# Recognition of a cupin barrel by a helical minibinder

The target was a Cupin 2 conserved barrel domain protein from Dethiosulfovibrio, and the binder was an 86-residue miniprotein.

Target sequence: MKDLFVDYSGVRPRLDNGDMVQKVLARGGKLMLAETAFPKKGAVLPDHSHDHEQVTYMVKGRLLFSVEGVRREIGPGDSVYIPANAVHGARVLEDGTVAVDAFTPQREDFLE

Starting binder sequence: GLEEKLKELLNKIAKGDEEAFEELFELLEEAFDKAKSDEEKKELFQMFSSLSMDSPFTPKQLKRYAERLQEFQKNYEVVRSYLNAT

Predicted structure:
Amino acid sequence: MKDLFVDYSGVRPRLDNGDMVQKVLARGGKLMLAETAFPKKGAVLPDHSHDHEQVTYMVKGRLLFSVEGVRREIGPGDSVYIPANAVHGARVLEDGTVAVDAFTPQREDFLE
Amino acid sequence: GLEEKLKELLNKIAKGDEEAFEELFELLEEAFDKAKSDEEKKELFQMFSSLSMDSPFTPKQLKRYAERLQEFQKNYEVVRSYLNAT
Repeated sequence: MKDLFVDYSGVRPRLDNGDMVQKVLARGGKLMLAETAFPKKGAVLPDHSHDHEQVTYMVKGRLLFSVEGVRREIGPGDSVYIPANAVHGARVLEDGTVAVDAFTPQREDFLE
Repeated sequence: GLEEKLKELLNKIAKGDEEAFEELFELLEEAFDKAKSDEEKKELFQMFSSLSMDSPFTPKQLKRYAERLQEFQKNYEVVRSYLNAT
């Protein structure tokens, strides 16, 4: 466990595909924090699932968020719990939307 | 047109129609094969990914739809970066 404190200015994106810029922030074996920025309204996060439990916190902008078919618009300060293996996805409703996700256990697939 | 056909197929899938499920992804594959650019392919994929957001699918149907999208992404590099992104 070498990086207890993460200096945001030094974090490189793990993913940058034009619709999403994702950065892995603080993490350990049982926890990971990741930030995803969405530059453009209209982008879709495809429905998917994973074994990890997830909590999403909205930093700015707006998402139409779906968990197991329950759909809600979420904006700054809102949060969402995604149970293990729950199908979830989202549509970006505002340019410059930013969300932070916490996962337990950490997403090993984000480290490859 | 295509949008009306997709709505029809989504309703059938919501009712458990396995052939409609396969037909939907056959349409995606055909459209992908005809697309003239990577940007058009990304737009098609985004449109198909959005279909479940407005659908009356049960959680089990949503899971199956998500699994099929993930399988599609594994086979088409241009959209692979969306795979399990969150």

The target's site combined strand residues, including Val44, Leu64, Ala90 and Arg91, with loops bearing Asn17, Asp19, Pro46 through His50, Glu68 and Val87. The binder approached it with helices 3 and 4 and a C-terminal tail. No binding measurements enter this account; every structure and effect was predicted.

Each variant carried one edit to the reference, the best design up to that point. An edit was retained only if it improved on that reference.

## 1. Thr86→Glu

Benchmarked against the reference, the Thr86→Glu variant ranked about equally for predicted binding. The binder's terminal threonine had touched target Leu45 and hydrogen-bonded through its backbone to His48, His50, His88 and Arg107. Glutamate instead lay against His48 and Phe103 and bonded to Gln54, apparently a fair exchange.

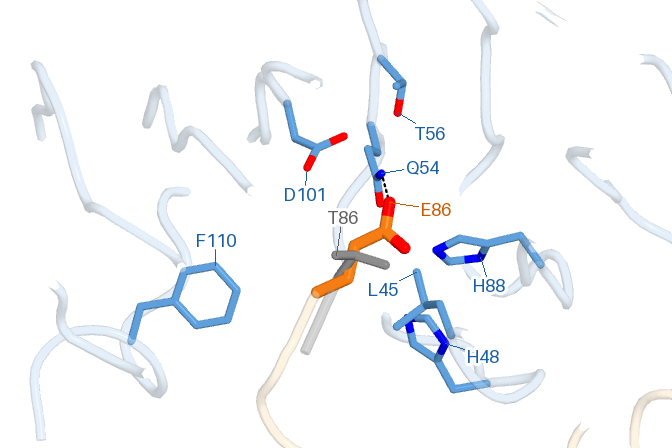
Thr86→Glu is shown with the old side chain in gray, the new one in orange, and target residues including Leu45, His48 and Gln54 in blue. The close-ups each come from a single predicted structure, whose polar contacts are dashed; only those that persist from model to model count as bonds in the text.

## 2. Leu62→Ala

Given Leu62→Ala, the binder was expected to bind the target worse. In helix 4, leucine had rested against target Glu68 and Val87, whereas alanine only grazed Val87. The loss of nonpolar contact probably explained the decline. Helix 3 contacts also shifted: binder Ser50 gained hydrogen bonds to target Arg91, while binder Ser52 lost its bonds to Asp47 and Arg71.

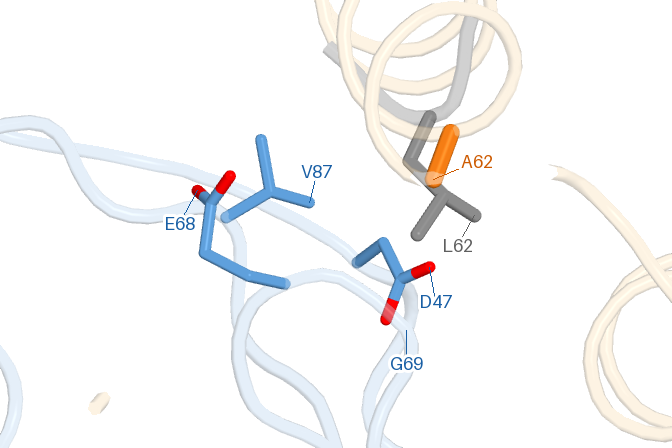
Leu62→Ala is shown with target Asp47, Glu68 and Val87.

## 3. Thr86→Tyr

Predicted affinity after Thr86→Tyr stood roughly level with that of the reference. The ring lay against target Leu45, Pro46, His48 and His88, and the residue bonded to the Pro46 backbone. Its own backbone kept bonds to His48 and Arg107 but lost those to His50 and His88, which may have offset the added contact.

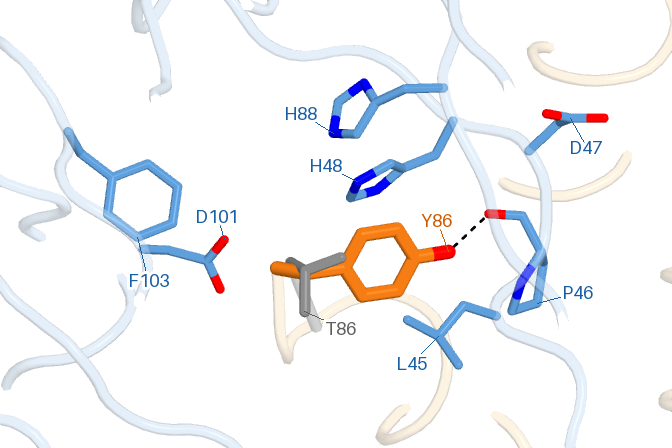
Thr86→Tyr is shown with target Leu45, Pro46, His48 and His88.

## 4. Tyr82→Leu

The Tyr82→Leu variant ranked below the reference for predicted binding. This tyrosine in the binder's tail had contacted target Asn17, Asp19, Met20 and Pro46 and hydrogen-bonded to Asp19. Leucine merely brushed Asn17 and Met20. The partly polar patch seemed to favor a broad ring with a hydroxyl, although the edit removed both features and could not separate their contributions.

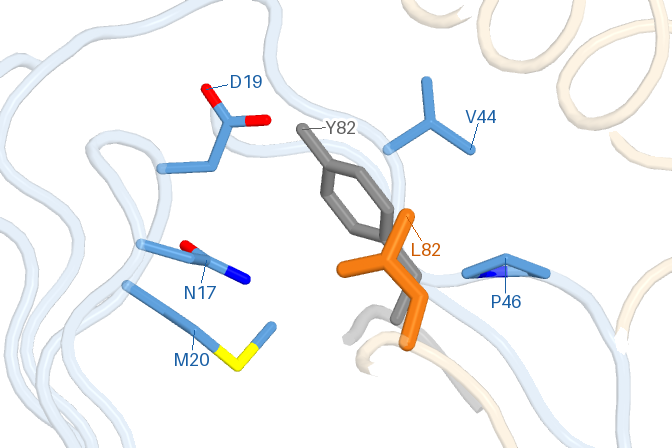
Tyr82→Leu is shown with target Asn17, Asp19, Met20 and Pro46.

## 5. Ser49→Phe

With Ser49→Phe, the binder was predicted to bind much as before. The helix 3 serine had touched target Pro46, and phenylalanine spread across Val44, Leu45, Pro46 and Asp47. Nearby, the Ser50 and Ser52 bonds shifted as in variant 2, and binder Met53 left target Ser66. Covering more of the target did not in itself bring a gain.

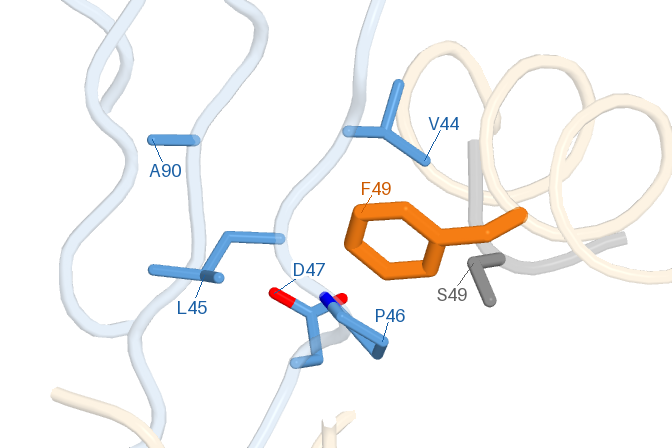
Ser49→Phe is shown with target Val44, Leu45, Pro46 and Asp47.

## 6. Ser55→Leu

Computed affinity after Ser55→Leu remained near that of the reference. This binder loop residue bonded to target Arg71 through its backbone, which leucine could do equally well. The shift at binder Ser50 and Ser52 recurred without a penalty, suggesting that it had not caused the decline in variant 2.

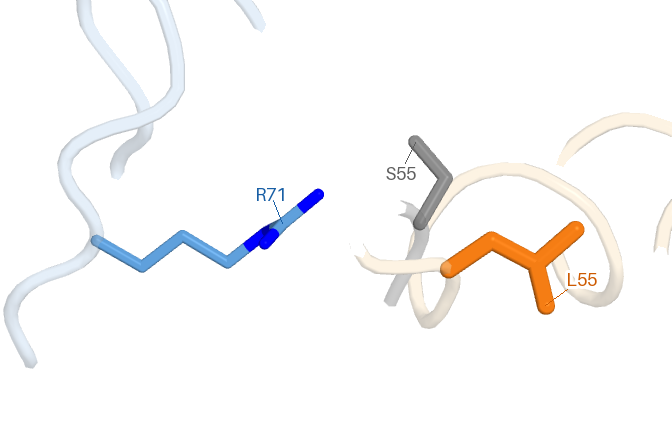
Ser55→Leu is shown with target Arg71.

## 7. Asp54→Glu

Set against the reference, the Asp54→Glu variant ranked about the same for predicted binding. Aspartate in helix 3 had formed a salt bridge with target Arg91, while the longer glutamate only skimmed Arg71 and Arg91. Either the bridge contributed little or a negative charge nearby was sufficient.

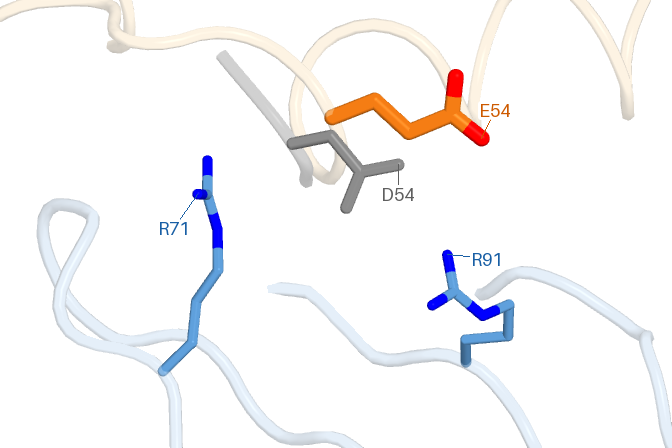
Asp54→Glu is shown with target Arg71 and Arg91.

## 8. Ala66→Ile

Given Ala66→Ile, the binder was expected to bind essentially no differently. Alanine in helix 4 had touched target Asp47, and isoleucine also reached His48 and Val87. A branched side chain fitted, but the partly polar surroundings may have offered little reward for extra hydrocarbon.

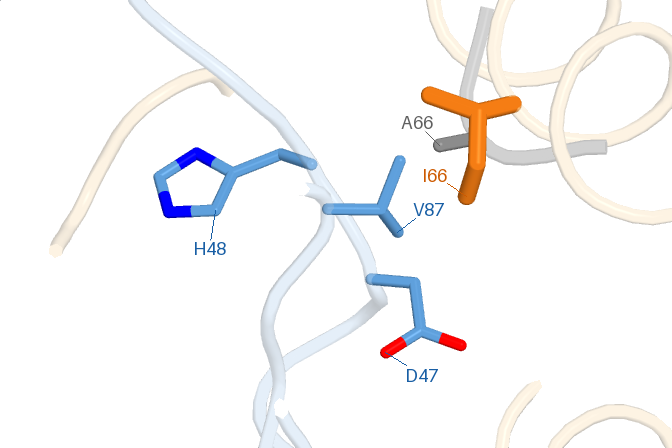
Ala66→Ile is shown with target Asp47, His48 and Val87.

## 9. Ala66→Ser

Predicted affinity after Ala66→Ser was about level with that of the reference. Like alanine, the binder's new serine sat against target Asp47. Its hydroxyl gained no hydrogen bond to the target, so it seemed to serve simply as another small side chain.

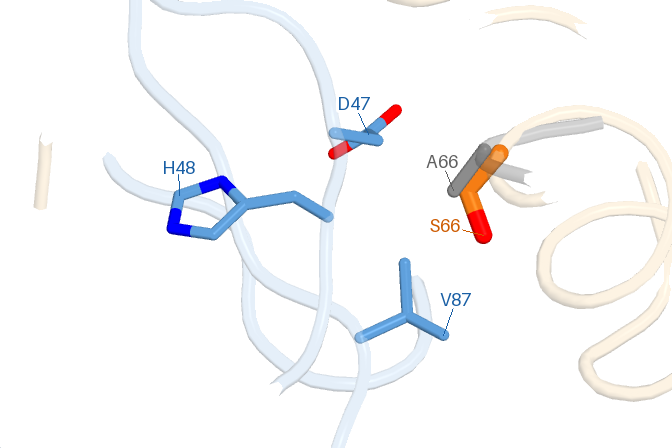
Ala66→Ser is shown with target Asp47, His48 and Val87.

## 10. Ala66→Lys

The Ala66→Lys variant ranked far below the reference for predicted binding. The complex could not be modelled reliably, leaving no contacts to interpret. Target Asp47 might have seemed a natural partner for lysine, but a long, charged chain was perhaps hard to bury where alanine, serine and isoleucine had fitted.

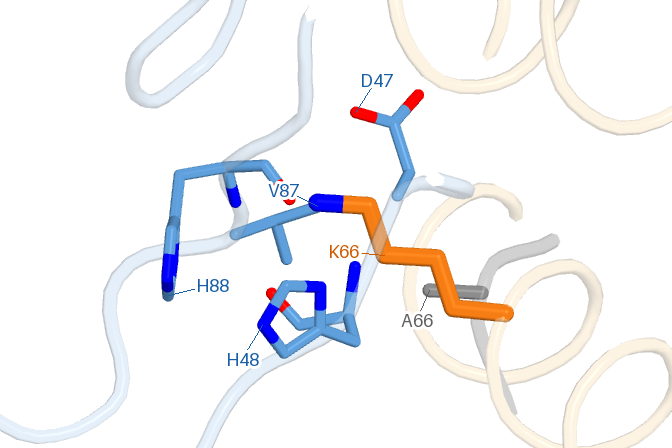
Ala66→Lys, laid onto the earlier design's pose, is shown with target Asp47, His48, Val87 and His88.

## 11. Lys42→Ala

With Lys42→Ala, the binder was predicted to bind about as well as before. The helix 3 lysine had made only glancing contact with target Asn17, and alanine made no lasting contact. The position appeared peripheral to recognition.

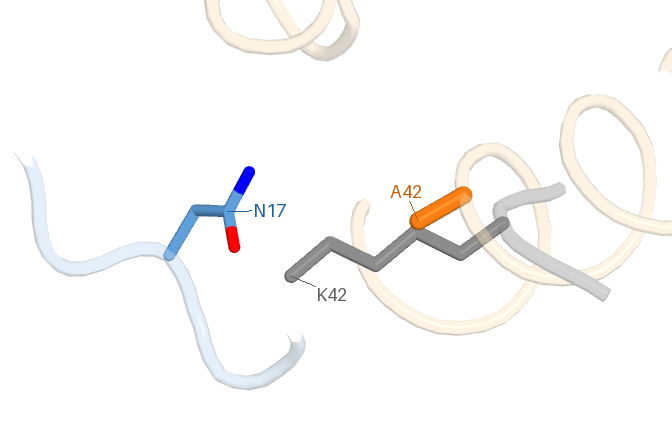
Lys42→Ala is shown with target Asn17.

## 12. Met53→Ser

Computed affinity after Met53→Ser stood close to that of the reference. Methionine in helix 3 had lain across target Leu64, Ser66, Ala90 and Arg91. Serine gave up this packing, kept the backbone bond to Arg71 and added a hydrogen bond to Arg91. The polar contact may have compensated, or the flexible methionine may have gained little from the patch.

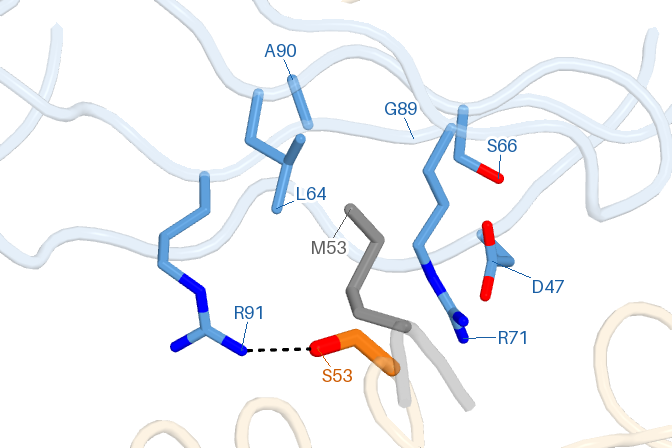
Met53→Ser is shown with target Leu64, Ser66, Arg71, Ala90 and Arg91.

## 13. Lys63→Arg

Benchmarked against the reference, the Lys63→Arg variant ranked higher for predicted binding. Lysine in helix 4 had hydrogen-bonded to the target's Ser49 and touched Val87. Arginine kept the Val87 contact and exchanged that bond for a salt bridge with Glu68 and a bond to the Asn85 backbone. With the charge unchanged, the gain probably came from the guanidinium group's ability to engage separate partners at once. This variant became the reference.

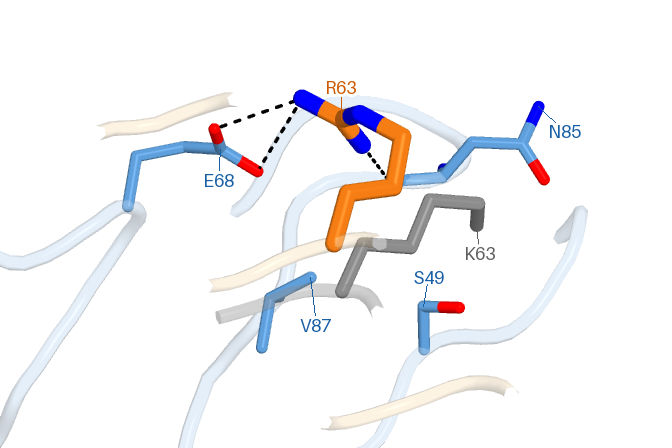
Lys63→Arg is shown with target Ser49, Glu68, Asn85 and Val87.

## 14. Ser49→Leu

Given Ser49→Leu, the binder was expected to bind the target better. In the new reference, its serine already touched target Val44 and Pro46, and leucine offered these same residues more nonpolar surface. Binder Leu69 and Gln73 also came against Pro46, and Met53 regained Leu64. Leucine may have fitted better than the bulkier phenylalanine, though that had been tried without Arg63. The edit was carried forward alongside Arg63.

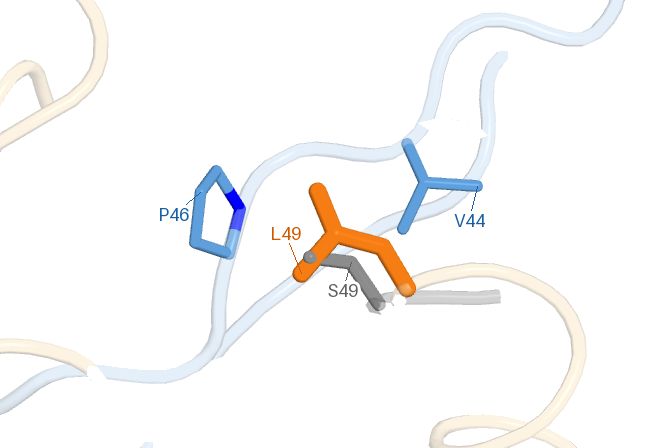
Ser49→Leu is shown with target Val44 and Pro46.

## 15. Thr86→Ile

Predicted affinity after Thr86→Ile roughly matched that of the reference. The binder's new isoleucine touched target Leu45, kept backbone bonds to His48 and His50, and exchanged Arg107 for His88 as a partner. Acidic, aromatic and aliphatic replacements had now all proved neutral, suggesting an adaptable terminus with little side-chain preference.

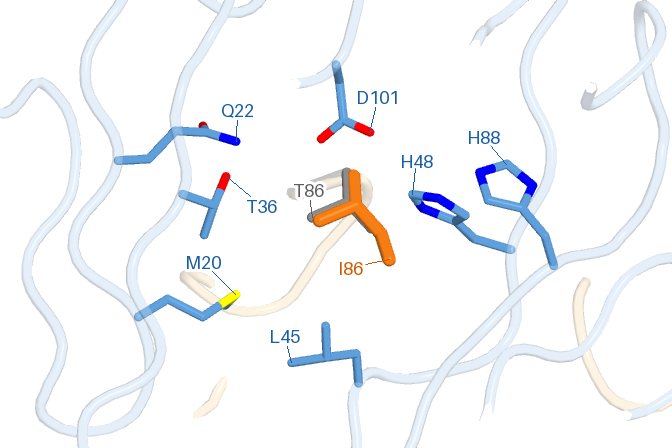
Thr86→Ile is shown with target Leu45, His48 and His88.

## 16. Met53→Phe

The Met53→Phe variant ranked above the reference for predicted binding. The binder's phenylalanine preserved methionine's contacts with target Leu64, Ala90 and Arg91 and the backbone bond to Arg71, while extending the packing to Val44, Ser66 and Arg71. A rigid, flat ring plausibly filled this patch more fully. Serine's earlier neutrality had thus concealed a position with room for improvement. Phe53 joined Leu49 and Arg63 in the reference.

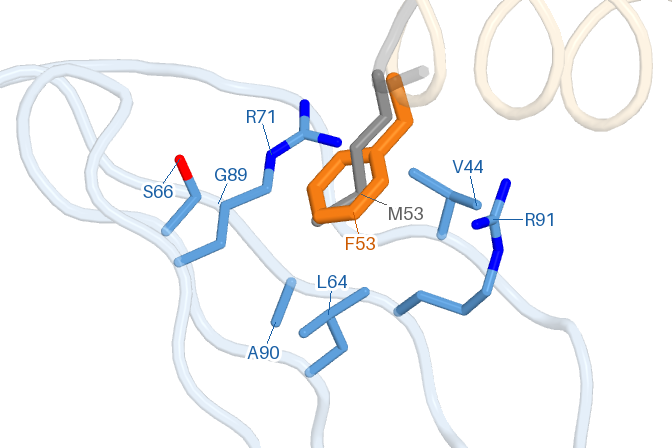
Met53→Phe is shown with target Val44, Leu64, Ser66, Arg71, Ala90 and Arg91.

## 17. Leu27→Glu

With Leu27→Glu, the binder was predicted to bind much as the reference did. Neither side chain at this helix 2 position made sustained contact with the target, which probably explained why so large a chemical change mattered so little.

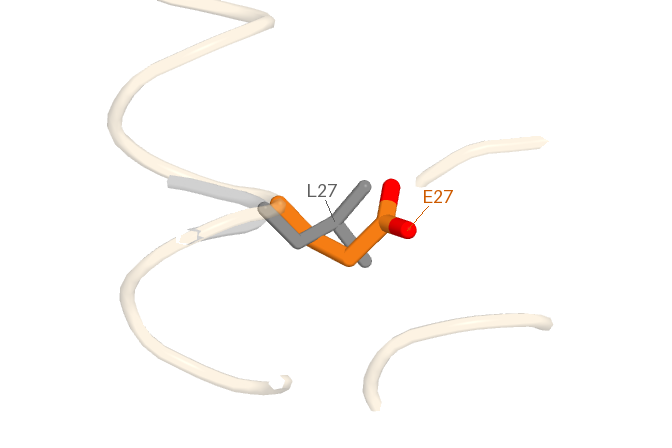
Leu27→Glu is shown with no target residue close enough to be drawn.

## 18. Ser50→Asn

Computed affinity after Ser50→Asn stayed about level with that of the reference. In helix 3, asparagine retained serine's backbone and side-chain bonds to target Arg91, touched Val44 and bonded to the Gly42 backbone. The additions brought no evident benefit, perhaps because such bonds largely replace bonds to water.

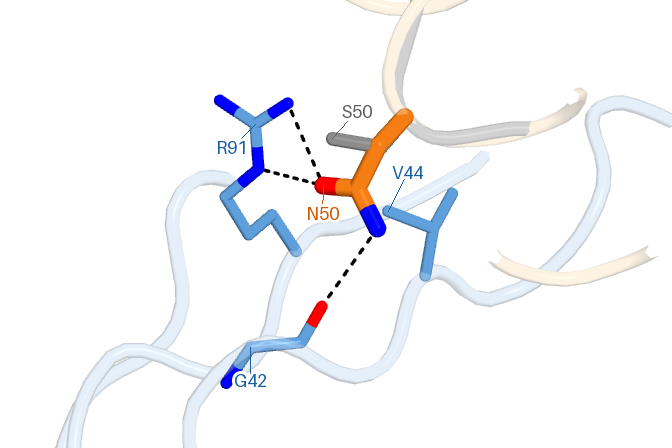
Ser50→Asn is shown with target Gly42, Val44 and Arg91.

## The final design and the target's preferences

The best design was variant 16, which combined Lys63→Arg, Ser49→Leu and Met53→Phe. It ranked far above the starting binder for predicted binding, and its interface was modelled with confidence.

Final binder sequence: GLEEKLKELLNKIAKGDEEAFEELFELLEEAFDKAKSDEEKKELFQMFLSLSFDSPFTPKQLRRYAERLQEFQKNYEVVRSYLNAT

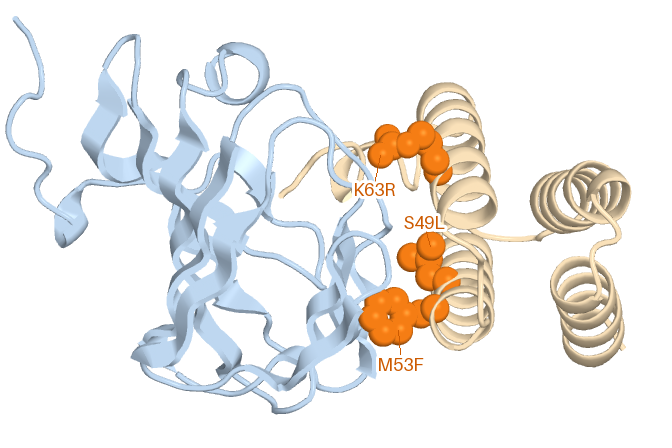
The whole final complex is shown with the target in pale blue, the binder in pale orange, and the side chains that differ from the start as orange spheres.

On helix 3, the predictions favored nonpolar side chains of suitable shape: leucine at binder position 49 against target Val44 and Pro46, and phenylalanine at 53 over Val44, Leu64 and Ala90. On helix 4, they favored leucine at 62 against Glu68 and Val87, and arginine at 63 to link Glu68 with the Asn85 backbone. In the tail, they favored tyrosine at 82, bonded to Asp19 and resting against Met20 and Pro46.

Binder positions 27, 42, 50, 54, 55 and 86 tolerated the replacements tried, and position 66 accepted compact, uncharged residues. The predictions argued against shortening Leu62, exchanging Tyr82 for leucine and, most strongly, placing lysine at 66. Added contacts alone were a poor guide; the predicted gains appeared to come from matching a side chain's shape and bonding groups to the surface it faced.